The target was a post-transcriptional regulator from Bacillaceae, possibly a single domain of it.

Target sequence: MEKQHPYQRYFIKVKPVLRNKVEELRLLGLGDVNENEVWECLVTKKWKKPDVDIHIHEIVQDILTLSNSQYMTYKTIEAYKAPNLFKELSSEDLNQLLKD

Starting antibody Fv: VH: QVQLVQSGAEVKKPGASVKVSCKGSGYTFTDYAMHWVRQAPGQRLEWIGEIFPSWGLAKYNQKFKGRVTLTVDISASTAYMELSSLRSEDTAVYYCARDLNPSSPALGIWGQGTLVTVSS VL: DVVMTQSPLSLPVTPGEPASISCRSSQSLLLFDENSDLNWYLQKPGQSPQLLIYGVSNRASGVPDRFSGSGSGTDFTLKISRVEAEDVGVYYCMQTLETPPTFGQGTKVEIK

A model of the two together, with the target as the first chain:
Amino acid sequence: MEKQHPYQRYFIKVKPVLRNKVEELRLLGLGDVNENEVWECLVTKKWKKPDVDIHIHEIVQDILTLSNSQYMTYKTIEAYKAPNLFKELSSEDLNQLLKD
Amino acid sequence: QVQLVQSGAEVKKPGASVKVSCKGSGYTFTDYAMHWVRQAPGQRLEWIGEIFPSWGLAKYNQKFKGRVTLTVDISASTAYMELSSLRSEDTAVYYCARDLNPSSPALGIWGQGTLVTVSS
Amino acid sequence: DVVMTQSPLSLPVTPGEPASISCRSSQSLLLFDENSDLNWYLQKPGQSPQLLIYGVSNRASGVPDRFSGSGSGTDFTLKISRVEAEDVGVYYCMQTLETPPTFGQGTKVEIK
């Protein structure tokens, strides 16, 4: 993590909500997920432009509305960022991963 | 060792502005939020605001919004607090303070304080 | 704003004796049934404040184990099991759940 996200101070406060989301994702078959991974998904995908005046209920809402498909898209893209993985990808594969 | 060193005392007239500096050393300046807190004579500590250096984002106590501006110079590892339209009740010691760690807004490291006196 | 109320405001102590400082918030600091952001600072004479306790009960680095924090909801306590001469100064509690973060009035601890 190259720089501290402004919302990081809320992580401990909303950890029970993250725990519930992790349980939801695990029940939907996503196995090996934890609170940190859900948090990093939101930091990477949802909170690129943090609002310094954010309310904690908005953070809670963003956690609760994170869908299984949004999380899986994030995990797929993160898997392709591993060393040497992109050397094996065609441009069609990369385009597929980048589809919304 | 982690250290915050503030600029020297200021004497100002009502209506003027003051800009206090806070230089951080011994840590990566951009990894931590910088807070500003003041203590007027006989009064409790009062939080003014905070700035996230990497993001350039500042959050203010509503009491001071419109009169205070927080900025940073990342290359100099220095935070600044500027307070405008000074009044006599702004006479206080002004502190910068760094987050204890990224997950805690506890004020782990404090500068030495800067006395700002506002008098006619 | 959340009002933080400390008691006592002045606390003369005999060295070697225990001391206890109360901090009460005007609203609960609980979030999702978890303990909240209640911190304690000591400002020694002529010095800047220094962090003693964060997150209700966690001692900051270098803080002696004679200092302990406890509490939940609206009521919090800082205890010093055996006061030493170097513990004199003004103790402040601080909440960081709501913006703006707010401090108590301070409790002046002095040797009698």
């Amino acid at each position: 993590m190259e720089k501290q996200h402004p919302y990081q101070r809320y992580f401990i406060k909303v950890k029970p909500v993250l725990r519930n989301k992790v349980e939801e994702l695990r029940l939907l078959g996503l196995g090996d997920v934890n609170e940190n991974e859900v948090w990093e998904c939101l930091v990477t995908k949802k909170w690129k432009k943090p609002d310094v005046d954010i309310h904690i209920h908005e953070i809670v809402q963003d956690i609760l509305t994170l869908s299984n498909s949004q999380y899986m898209t994030y995990k797929t893209i993160e898997a392709y960022k591993a060393p040497n993985l992109f050397k094996e990808l065609s441009s069609e594969d990369l385009n597929q991963l980048l589809k919304d | 060792q982690v250290q915050l060193v503030q600029s020297g005392a200021e004497v100002k007239k009502p209506g003027a502005s003051v800009k206090v500096s806070c230089k951080g050393s011994g840590y990566t300046f951009t990894d931590y939020a910088m807070h500003w807190v003041r203590q007027a004579p006989g009064q409790r500590l009062e939080w003014i605001g905070e700035i996230f250096p990497s993001w350039g984002l500042a959050k203010y106590n509503q009491k001071f919004k419109g009169r205070v501006t927080l900025t940073v110079d990342i290359s100099a590892s220095t935070a600044y607090m500027e307070l405008s339209s000074l009044r006599s009740e702004d006479t206080a010691v002004y502190y910068c303070a760094r987050d204890l760690n990224p997950s805690s807004p506890a004020l782990g490291i404090w500068g030495q304080g800067t006395l700002v006196t506002v008098s006619s | 704003d959340v009002v933080m109320t400390q008691s006592p405001l002045s606390l003369p102590v005999t060295p070697g004796e225990p001391a206890s400082i109360s901090c009460r918030s005007s609203q609960s600091l609980l979030l999702f049934d978890e303990n909240s952001d209640l911190n304690w600072y000591l400002q020694k004479p002529g010095q800047s404040p220094q962090l003693l306790i964060y997150g209700v009960s966690n001692r900051a680095s270098g803080v002696p184990d004679r200092f302990s924090g406890s509490g939940s909801g609206t009521d919090f306590t800082l205890k010093i099991s055996r006061v030493e001469a170097e513990d004199v100064g003004v103790y402040y509690c601080m909440q960081t759940l709501e913006t703006p973060p707010t401090f108590g009035q301070g409790t002046k601890v002095e040797i009698k």

All structures and binding outcomes described here were predicted by computation, not measured.

## Trial 1: heavy 99

Heavy Asp99 to Glu, in CDR-H3 (each chain is numbered sequentially), was predicted to be helpful and became the template, the design on which further mutations were made. Asp had formed a salt bridge with target Arg9, which the longer Glu only grazed. Light Phe32 also lost contact with target Pro16, and light Thr96 its backbone hydrogen bond to target Lys13. These losses did not explain the gain.

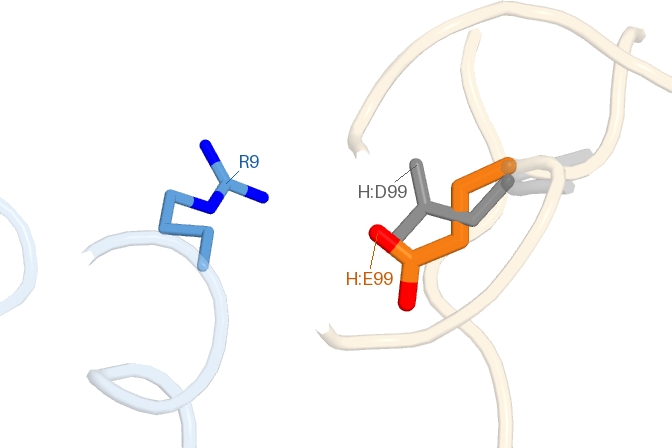
Heavy Asp99 to Glu beside target Arg9, with the old side chain gray, the new one orange and the target blue. These views use one predicted model apiece and draw its polar contacts as dashes; the text counts only contacts that most of the models share.

## Trial 2: heavy 50, 102 and 103

With heavy Glu50 to Ser, Pro102 to Gln and Ser103 to Gly, the modelled interface deteriorated sharply. In the template, Glu50 in CDR-H2 paired with target Arg9, while Pro102 in CDR-H3 lay against target Gln4 and Gln8. The variant could not be placed reliably on the target. Losing a charge pair or loosening CDR-H3 may have been responsible.

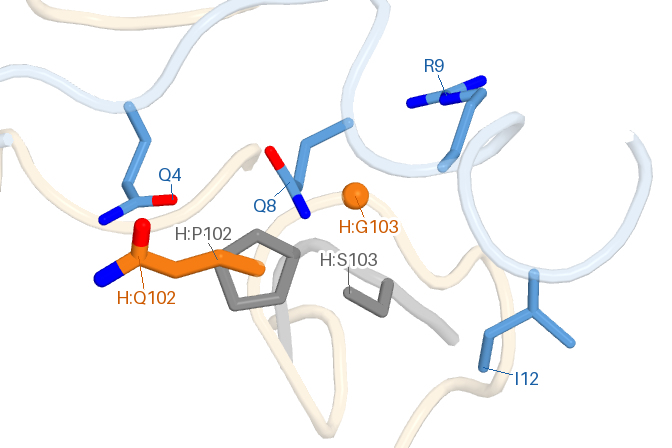
Heavy Pro102 to Gln and Ser103 to Gly, overlaid on the template's pose, with target Gln4, Gln8, Arg9 and Ile12.

## Trial 3: heavy 55, 99 and 102

Heavy Trp55 to Tyr, Glu99 to Asp and Pro102 to Thr were together expected to help greatly, and all were carried forward. In CDR-H2, Tyr55 kept Trp's packing against target His5, Pro6 and Pro50, but gave up target Lys3 and a hydrogen bond to the target Gln4 backbone. The restored Asp99 hydrogen-bonded to target Gln4, and the Thr102 backbone to target Gln8.

The binder also shifted. Heavy Glu50 and Phe52 left target Arg9, while Phe52 and the backbones of heavy Asp31 and Ala33 engaged target Gln4. Surrounding this glutamine, which can both donate and accept hydrogen bonds, plausibly drove the gain, though no single mutation could be credited.

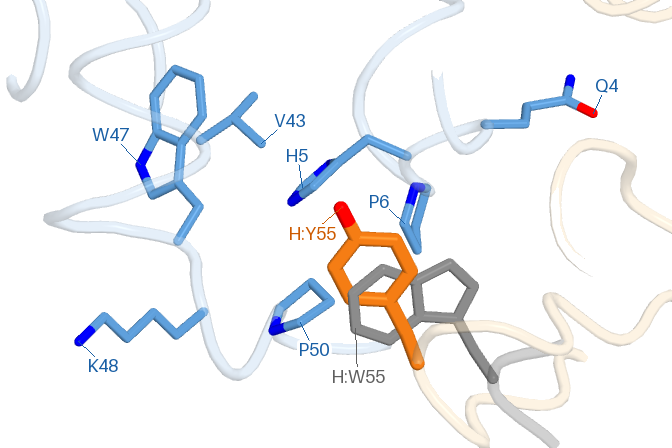
Heavy Trp55 to Tyr among target residues including Gln4, His5, Pro6 and Pro50.

## Trial 4: heavy 32, 55 and 57

Combining heavy Tyr32 to Trp, Tyr55 to Trp and Leu57 to Pro was predicted to be very harmful. Tyr32 in CDR-H1 had only brushed target Gln4, but Tyr55 and Leu57 together had covered target His5, Pro6, Pro50 and Val52. No dependable complex emerged. Proline may have distorted CDR-H2 while removing leucine's hydrophobic contact, but its effect was not isolated.

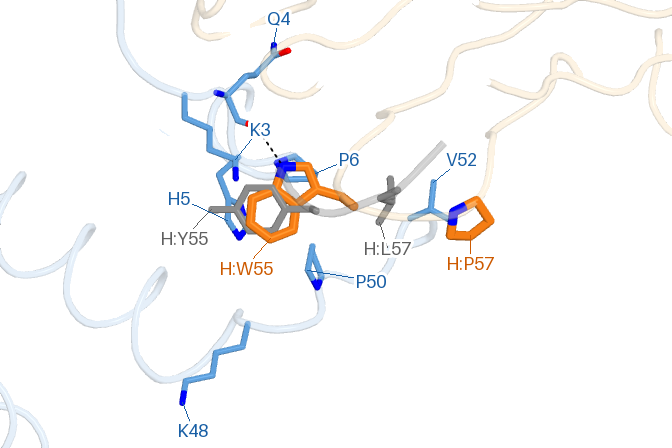
Heavy Tyr55 to Trp and Leu57 to Pro, with target His5, Pro6, Pro50 and Val52.

## Trial 5: heavy 99 and 105, light 31

Heavy Asp99 to Asn and Pro105 to Asp, with light Leu31 to Phe, were expected to hurt badly. Asp99 had hydrogen-bonded to target Gln4, Pro105 had rested against target Arg9, and Leu31 in CDR-L1 had met target Lys13 and Ile56. The variant's position was too uncertain to show whether altered CDR-H3 charges or the bulkier ring mattered more.

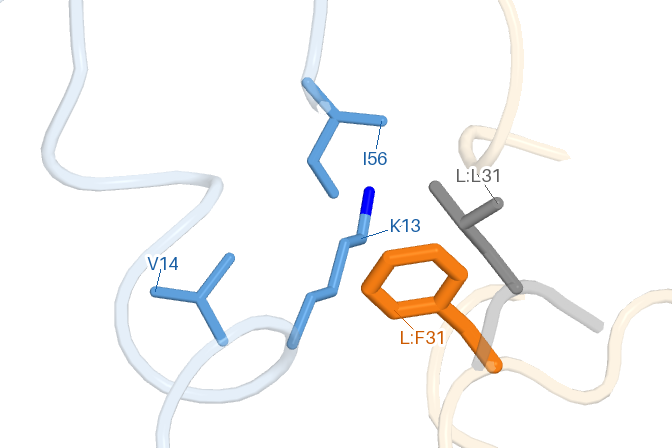
Light Leu31 to Phe, with target Lys13, Val14 and Ile56.

## Trial 6: heavy 103, light 97

Heavy Ser103 to Asp with light Leu97 to Ile was predicted to be harmless but no better, so the template stayed. Asp103 lay against target Ile12 as Ser had. In CDR-L3, Ile97 lost leucine's backbone hydrogen bond to target Arg9 and only skimmed target Arg9 and Lys13. That bond seemed dispensable, at least in this pairing.

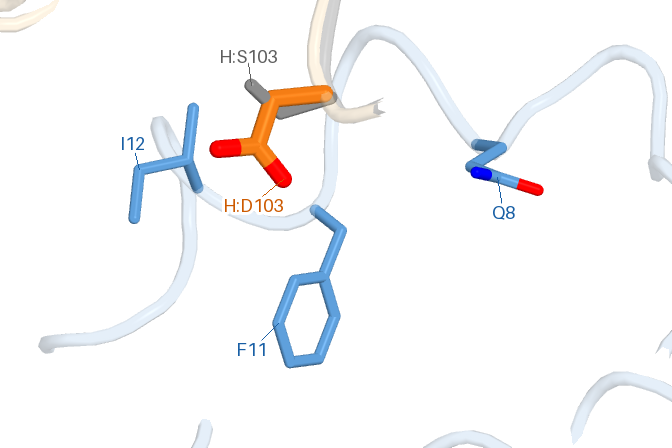
Heavy Ser103 to Asp near target Gln8, Phe11 and Ile12.

## Trial 7: heavy 31 and 33, light 32

The modelled interface deteriorated severely with heavy Asp31 to His, heavy Ala33 to Thr and light Phe32 to Trp. Both heavy residues had held target Gln4 through their backbones, and light Phe32 had touched target Ile56. No trustworthy binding mode remained. Backbone hydrogen bonds need a close approach, which larger side chains in CDR-H1 may have prevented.

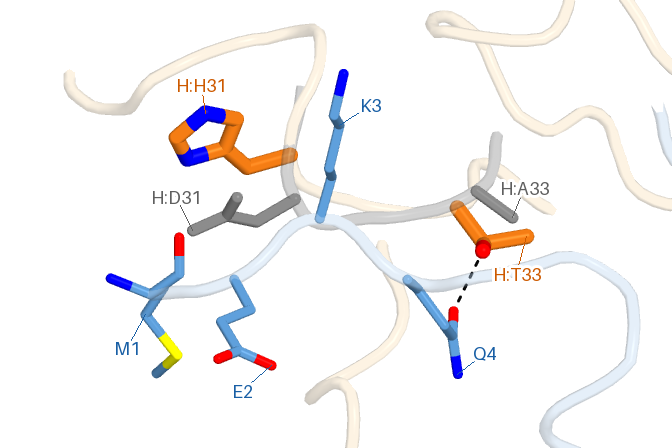
Heavy Asp31 to His and Ala33 to Thr, with target Met1 through Gln4.

## Trial 8: heavy 55

On its own, heavy Tyr55 to Trp was expected neither to help nor to hurt, and was not kept. Trp preserved the packing against target His5, Pro6 and Pro50 and added target Gln4, while heavy Asp31 reached target Lys3. Either aromatic ring appeared to suit this proline-rich patch. By inference, the outcomes of trials 3 and 4 owed more to their other mutations.

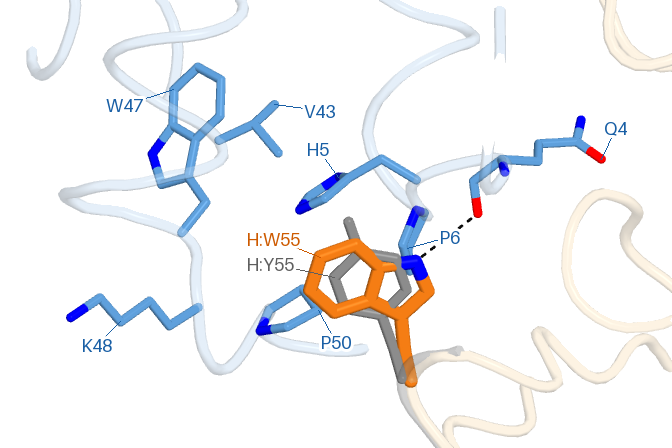
Heavy Tyr55 to Trp near target Gln4, His5, Pro6 and Pro50.

## Trial 9: light 99

Light Thr99 to Arg, in CDR-L3, was predicted to be harmful. Thr had made glancing contact with target Arg9, and Arg made equally faint contact with target Val52. A close approach of like charges, heavy Lys59 and target Arg9, also disappeared, which would ordinarily be favorable. The contacts left this outcome unexplained.

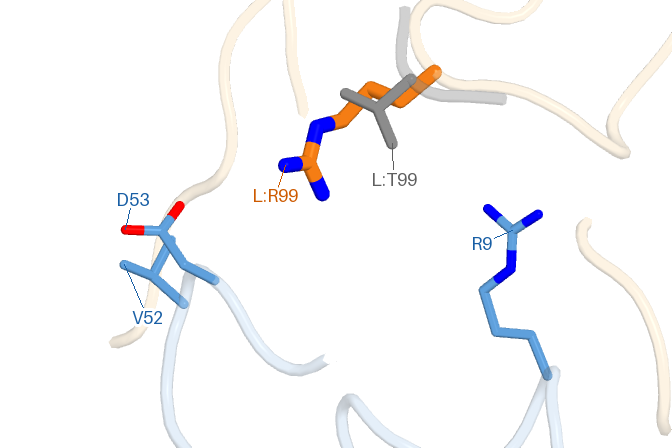
Light Thr99 to Arg, with target Arg9, Val52 and Asp53.

## Trial 10: heavy 30 and 31

With heavy Thr30 to Asp and Asp31 to Ile, the modelled interface improved, and both entered the template. Thr30 had scarcely reached target Lys3, whereas Asp30 formed a salt bridge with it. Ile31 retained the contact with target Met1 and the backbone hydrogen bond with target Gln4, and heavy Tyr32 and Asn101 now met Met1 too. The pair probably worked by giving the lysine an acidic partner and the methionine a more hydrophobic neighbor.

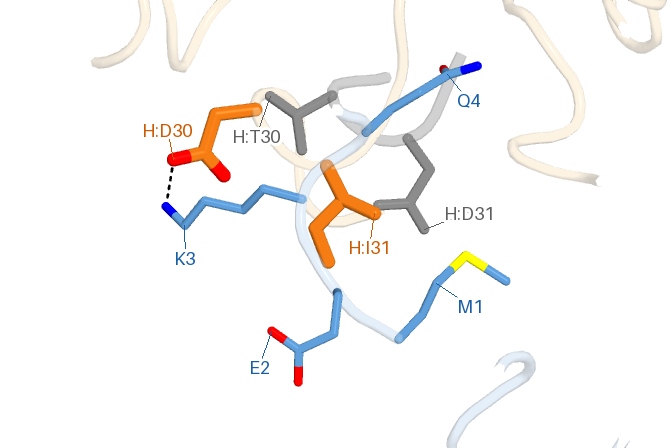
Heavy Thr30 to Asp and Asp31 to Ile, with target Met1 through Gln4.

## Trial 11: heavy 32, 55 and 102

Heavy Tyr32 to His, Tyr55 to Met and Thr102 to Trp were expected to hurt greatly. Tyr32 had touched target Met1, Tyr55 had covered target His5, Pro6 and Pro50, and the Thr102 backbone had bonded to target Gln8. The variant found no convincing placement. Losing the flat ring at 55 or crowding CDR-H3 with tryptophan were both possible causes.

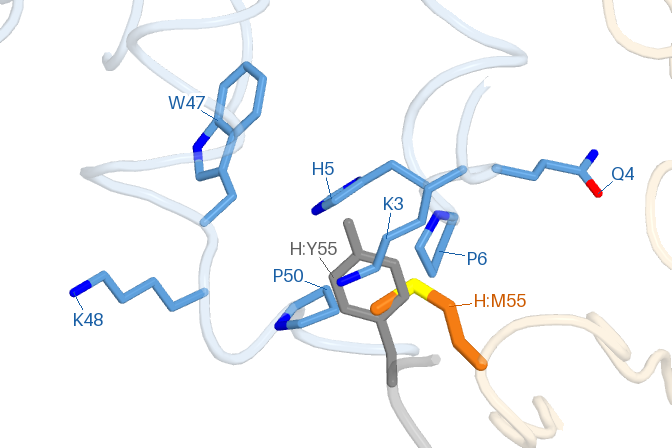
Heavy Tyr55 to Met, with target His5, Pro6, Trp47 and Pro50.

## Trial 12: heavy 31 and 102, light 30

Heavy Ile31 to Asn and Thr102 to Pro, with light Leu30 to Val, were predicted to be very harmful. Asn31 lost the backbone bond with target Gln4 and only brushed the target's N-terminus, while the backbone of heavy 102 switched from target Gln8 to Gln4. Light 30 had no consistent contact in either form.

Heavy Glu50 and Asp99 regained salt bridges with target Arg9, but heavy Tyr32, Phe52 and Leu57 lost target Met1, His5 and Pro6, respectively. This resembled the starting arrangement, and the charge pairs apparently could not make up for the lost contacts.

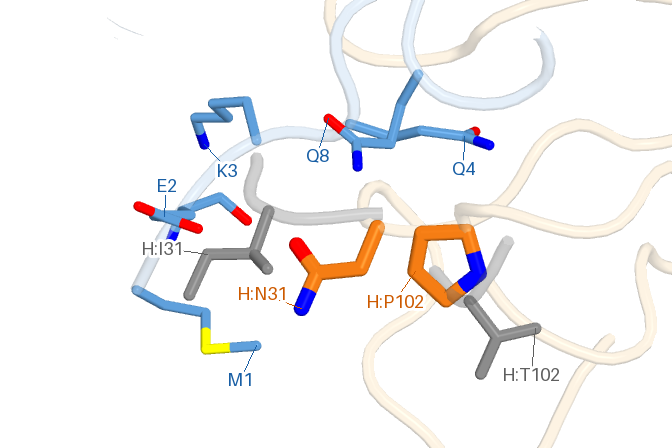
Heavy Ile31 to Asn and Thr102 to Pro, with target Met1 through Gln4 and Gln8.

## Trial 13: heavy 52 and 101

After heavy Phe52 to Tyr and Asn101 to Asp, the modelled interface deteriorated sharply. Tyr52 kept Phe's contacts with target Gln4, His5 and Pro6. Asn101 had touched target Met1 and Gln4 and hydrogen-bonded to target Gln8 and the Glu2 backbone, but Asp retained only the Gln4 contact. Heavy Tyr32 and Thr102 also lost target Met1 and Gln8, respectively. Unlike an amide, a carboxylate cannot donate hydrogen bonds, making Asp101 the likelier cause, though it was not tested alone.

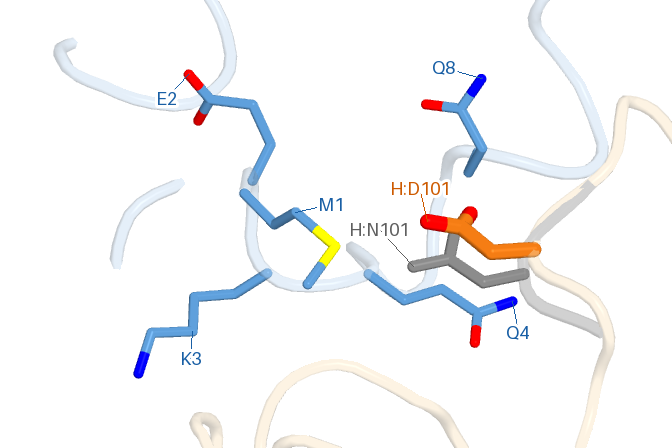
Heavy Asn101 to Asp near target Met1, Glu2, Gln4 and Gln8.

## Trial 14: heavy 33

The single mutation heavy Ala33 to Asn was expected to hurt severely. The Ala33 backbone had hydrogen-bonded to target Gln4, and with Asn no reliable complex was obtained. Since Asn offers the same backbone groups, its larger, polar side chain probably did not fit there.

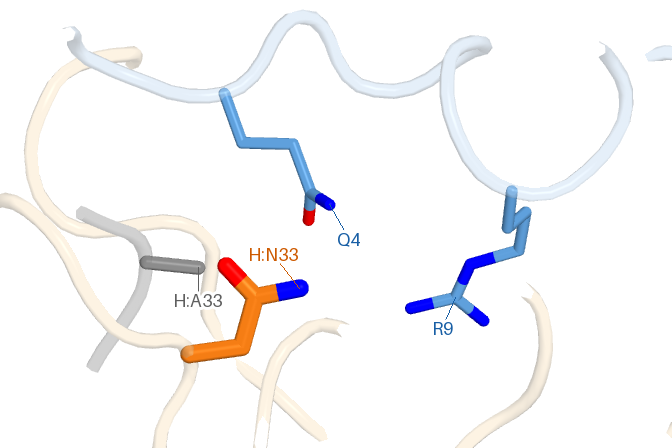
Heavy Ala33 to Asn, with target Gln4 and Arg9.

## Trial 15: light 97

Light Leu97 to Phe was predicted to be harmful. Phe kept the backbone hydrogen bond to target Arg9 and added packing against target Lys13. However, light Glu34 lost its salt bridge with that lysine, and light Phe32 lost target Ile56. The ring seemed to gain its contact at the expense of CDR-L1.

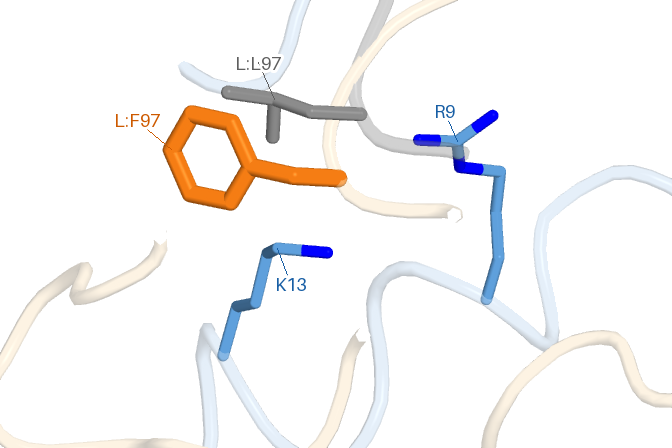
Light Leu97 to Phe beside target Arg9 and Lys13.

## Trial 16: heavy 30, 55 and 101

Heavy Asp30 to Thr, Tyr55 to Trp and Asn101 to Asp made the modelled interface deteriorate greatly. The variant, whose placement was uncertain, lacked both the acid that had paired with target Lys3 and the amide that had bonded to target Glu2 and Gln8. Trp55 had been neutral in trial 8, so those two losses were the more plausible causes.

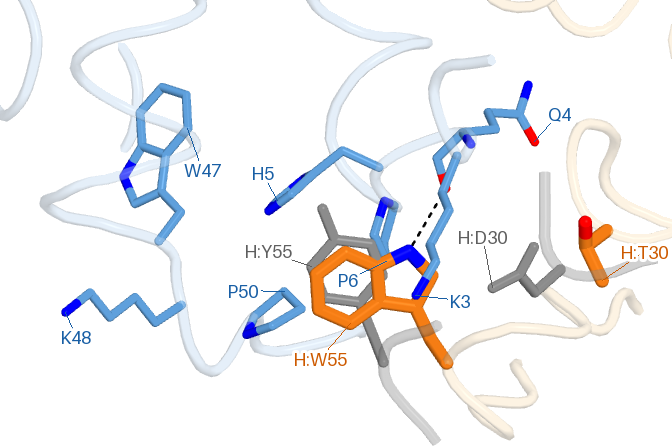
Heavy Asp30 to Thr and Tyr55 to Trp, with target Lys3, His5, Pro6 and Pro50.

## Trial 17: heavy 31 and 32, light 34

Together, heavy Ile31 to Asp, heavy Tyr32 to Leu and light Glu34 to Gly were expected to hurt. Asp31 kept Ile's contacts and added a salt bridge with target Lys3, and heavy Glu50 regained target Arg9. However, Leu32 met target Gln4 in place of Met1, heavy Asn101 lost target Met1 and Glu2, and heavy Lys59 lost target Val52. Gly34 gave up the packing against target Ile12 and the salt bridge with target Lys13. These losses apparently outweighed the new charge pairs.

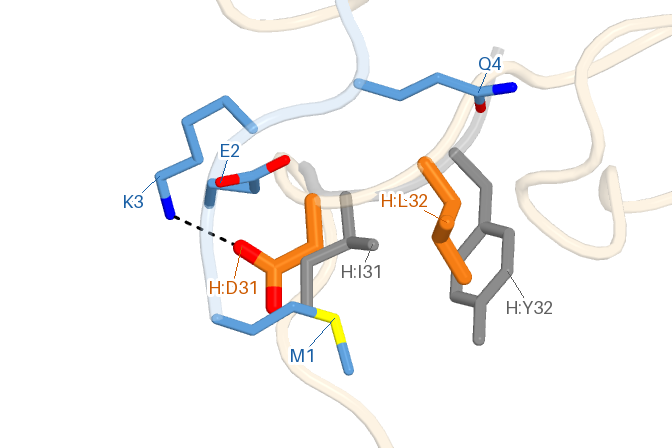
Heavy Ile31 to Asp and Tyr32 to Leu, with target Met1 through Gln4.

## The resulting design

The best design was the template from trial 10, with a confidently modelled interface and far better predicted binding than the start. It carried heavy Thr30 to Asp, Asp31 to Ile, Trp55 to Tyr and Pro102 to Thr.

Final sequence: VH: QVQLVQSGAEVKKPGASVKVSCKGSGYTFDIYAMHWVRQAPGQRLEWIGEIFPSYGLAKYNQKFKGRVTLTVDISASTAYMELSSLRSEDTAVYYCARDLNTSSPALGIWGQGTLVTVSS VL: DVVMTQSPLSLPVTPGEPASISCRSSQSLLLFDENSDLNWYLQKPGQSPQLLIYGVSNRASGVPDRFSGSGSGTDFTLKISRVEAEDVGVYYCMQTLETPPTFGQGTKVEIK

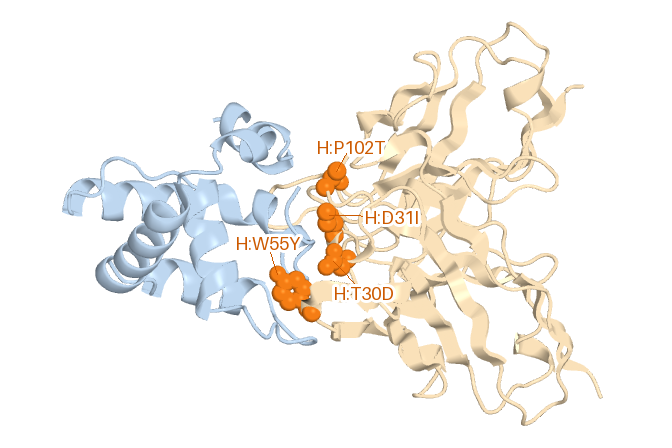
The whole final complex, with the target pale blue, the binder pale orange and side chains that differ from the start as orange spheres.

The predictions favored a binder that enclosed the target's N-terminus, especially Gln4, which was held by heavy Asp99, Phe52 and the backbones of heavy 31 and 33. They favored a small alanine at heavy 33, an acid at heavy 30 for target Lys3, and hydrophobic or aromatic residues at heavy 31 and 32 for target Met1. Heavy Asn101 and the Thr102 backbone supplied hydrogen bonds to target Gln8. The patch around target Pro6 and Pro50 suited Tyr or Trp at heavy 55, alongside heavy Leu57. On the light chain, acidic Glu34 and Asp37 paired with target Lys13, while hydrophobic Leu31 and Phe32 covered target Ile56.

The predictions disfavored Asn at heavy 33, Phe at light 97 and Arg at light 99, each tested alone. Asp at heavy 101 and Pro at heavy 57 or 102 were suspect from combinations only. Salt bridges to target Arg9 did not appear worth gaining at the cost of contacts with the target's N-terminus.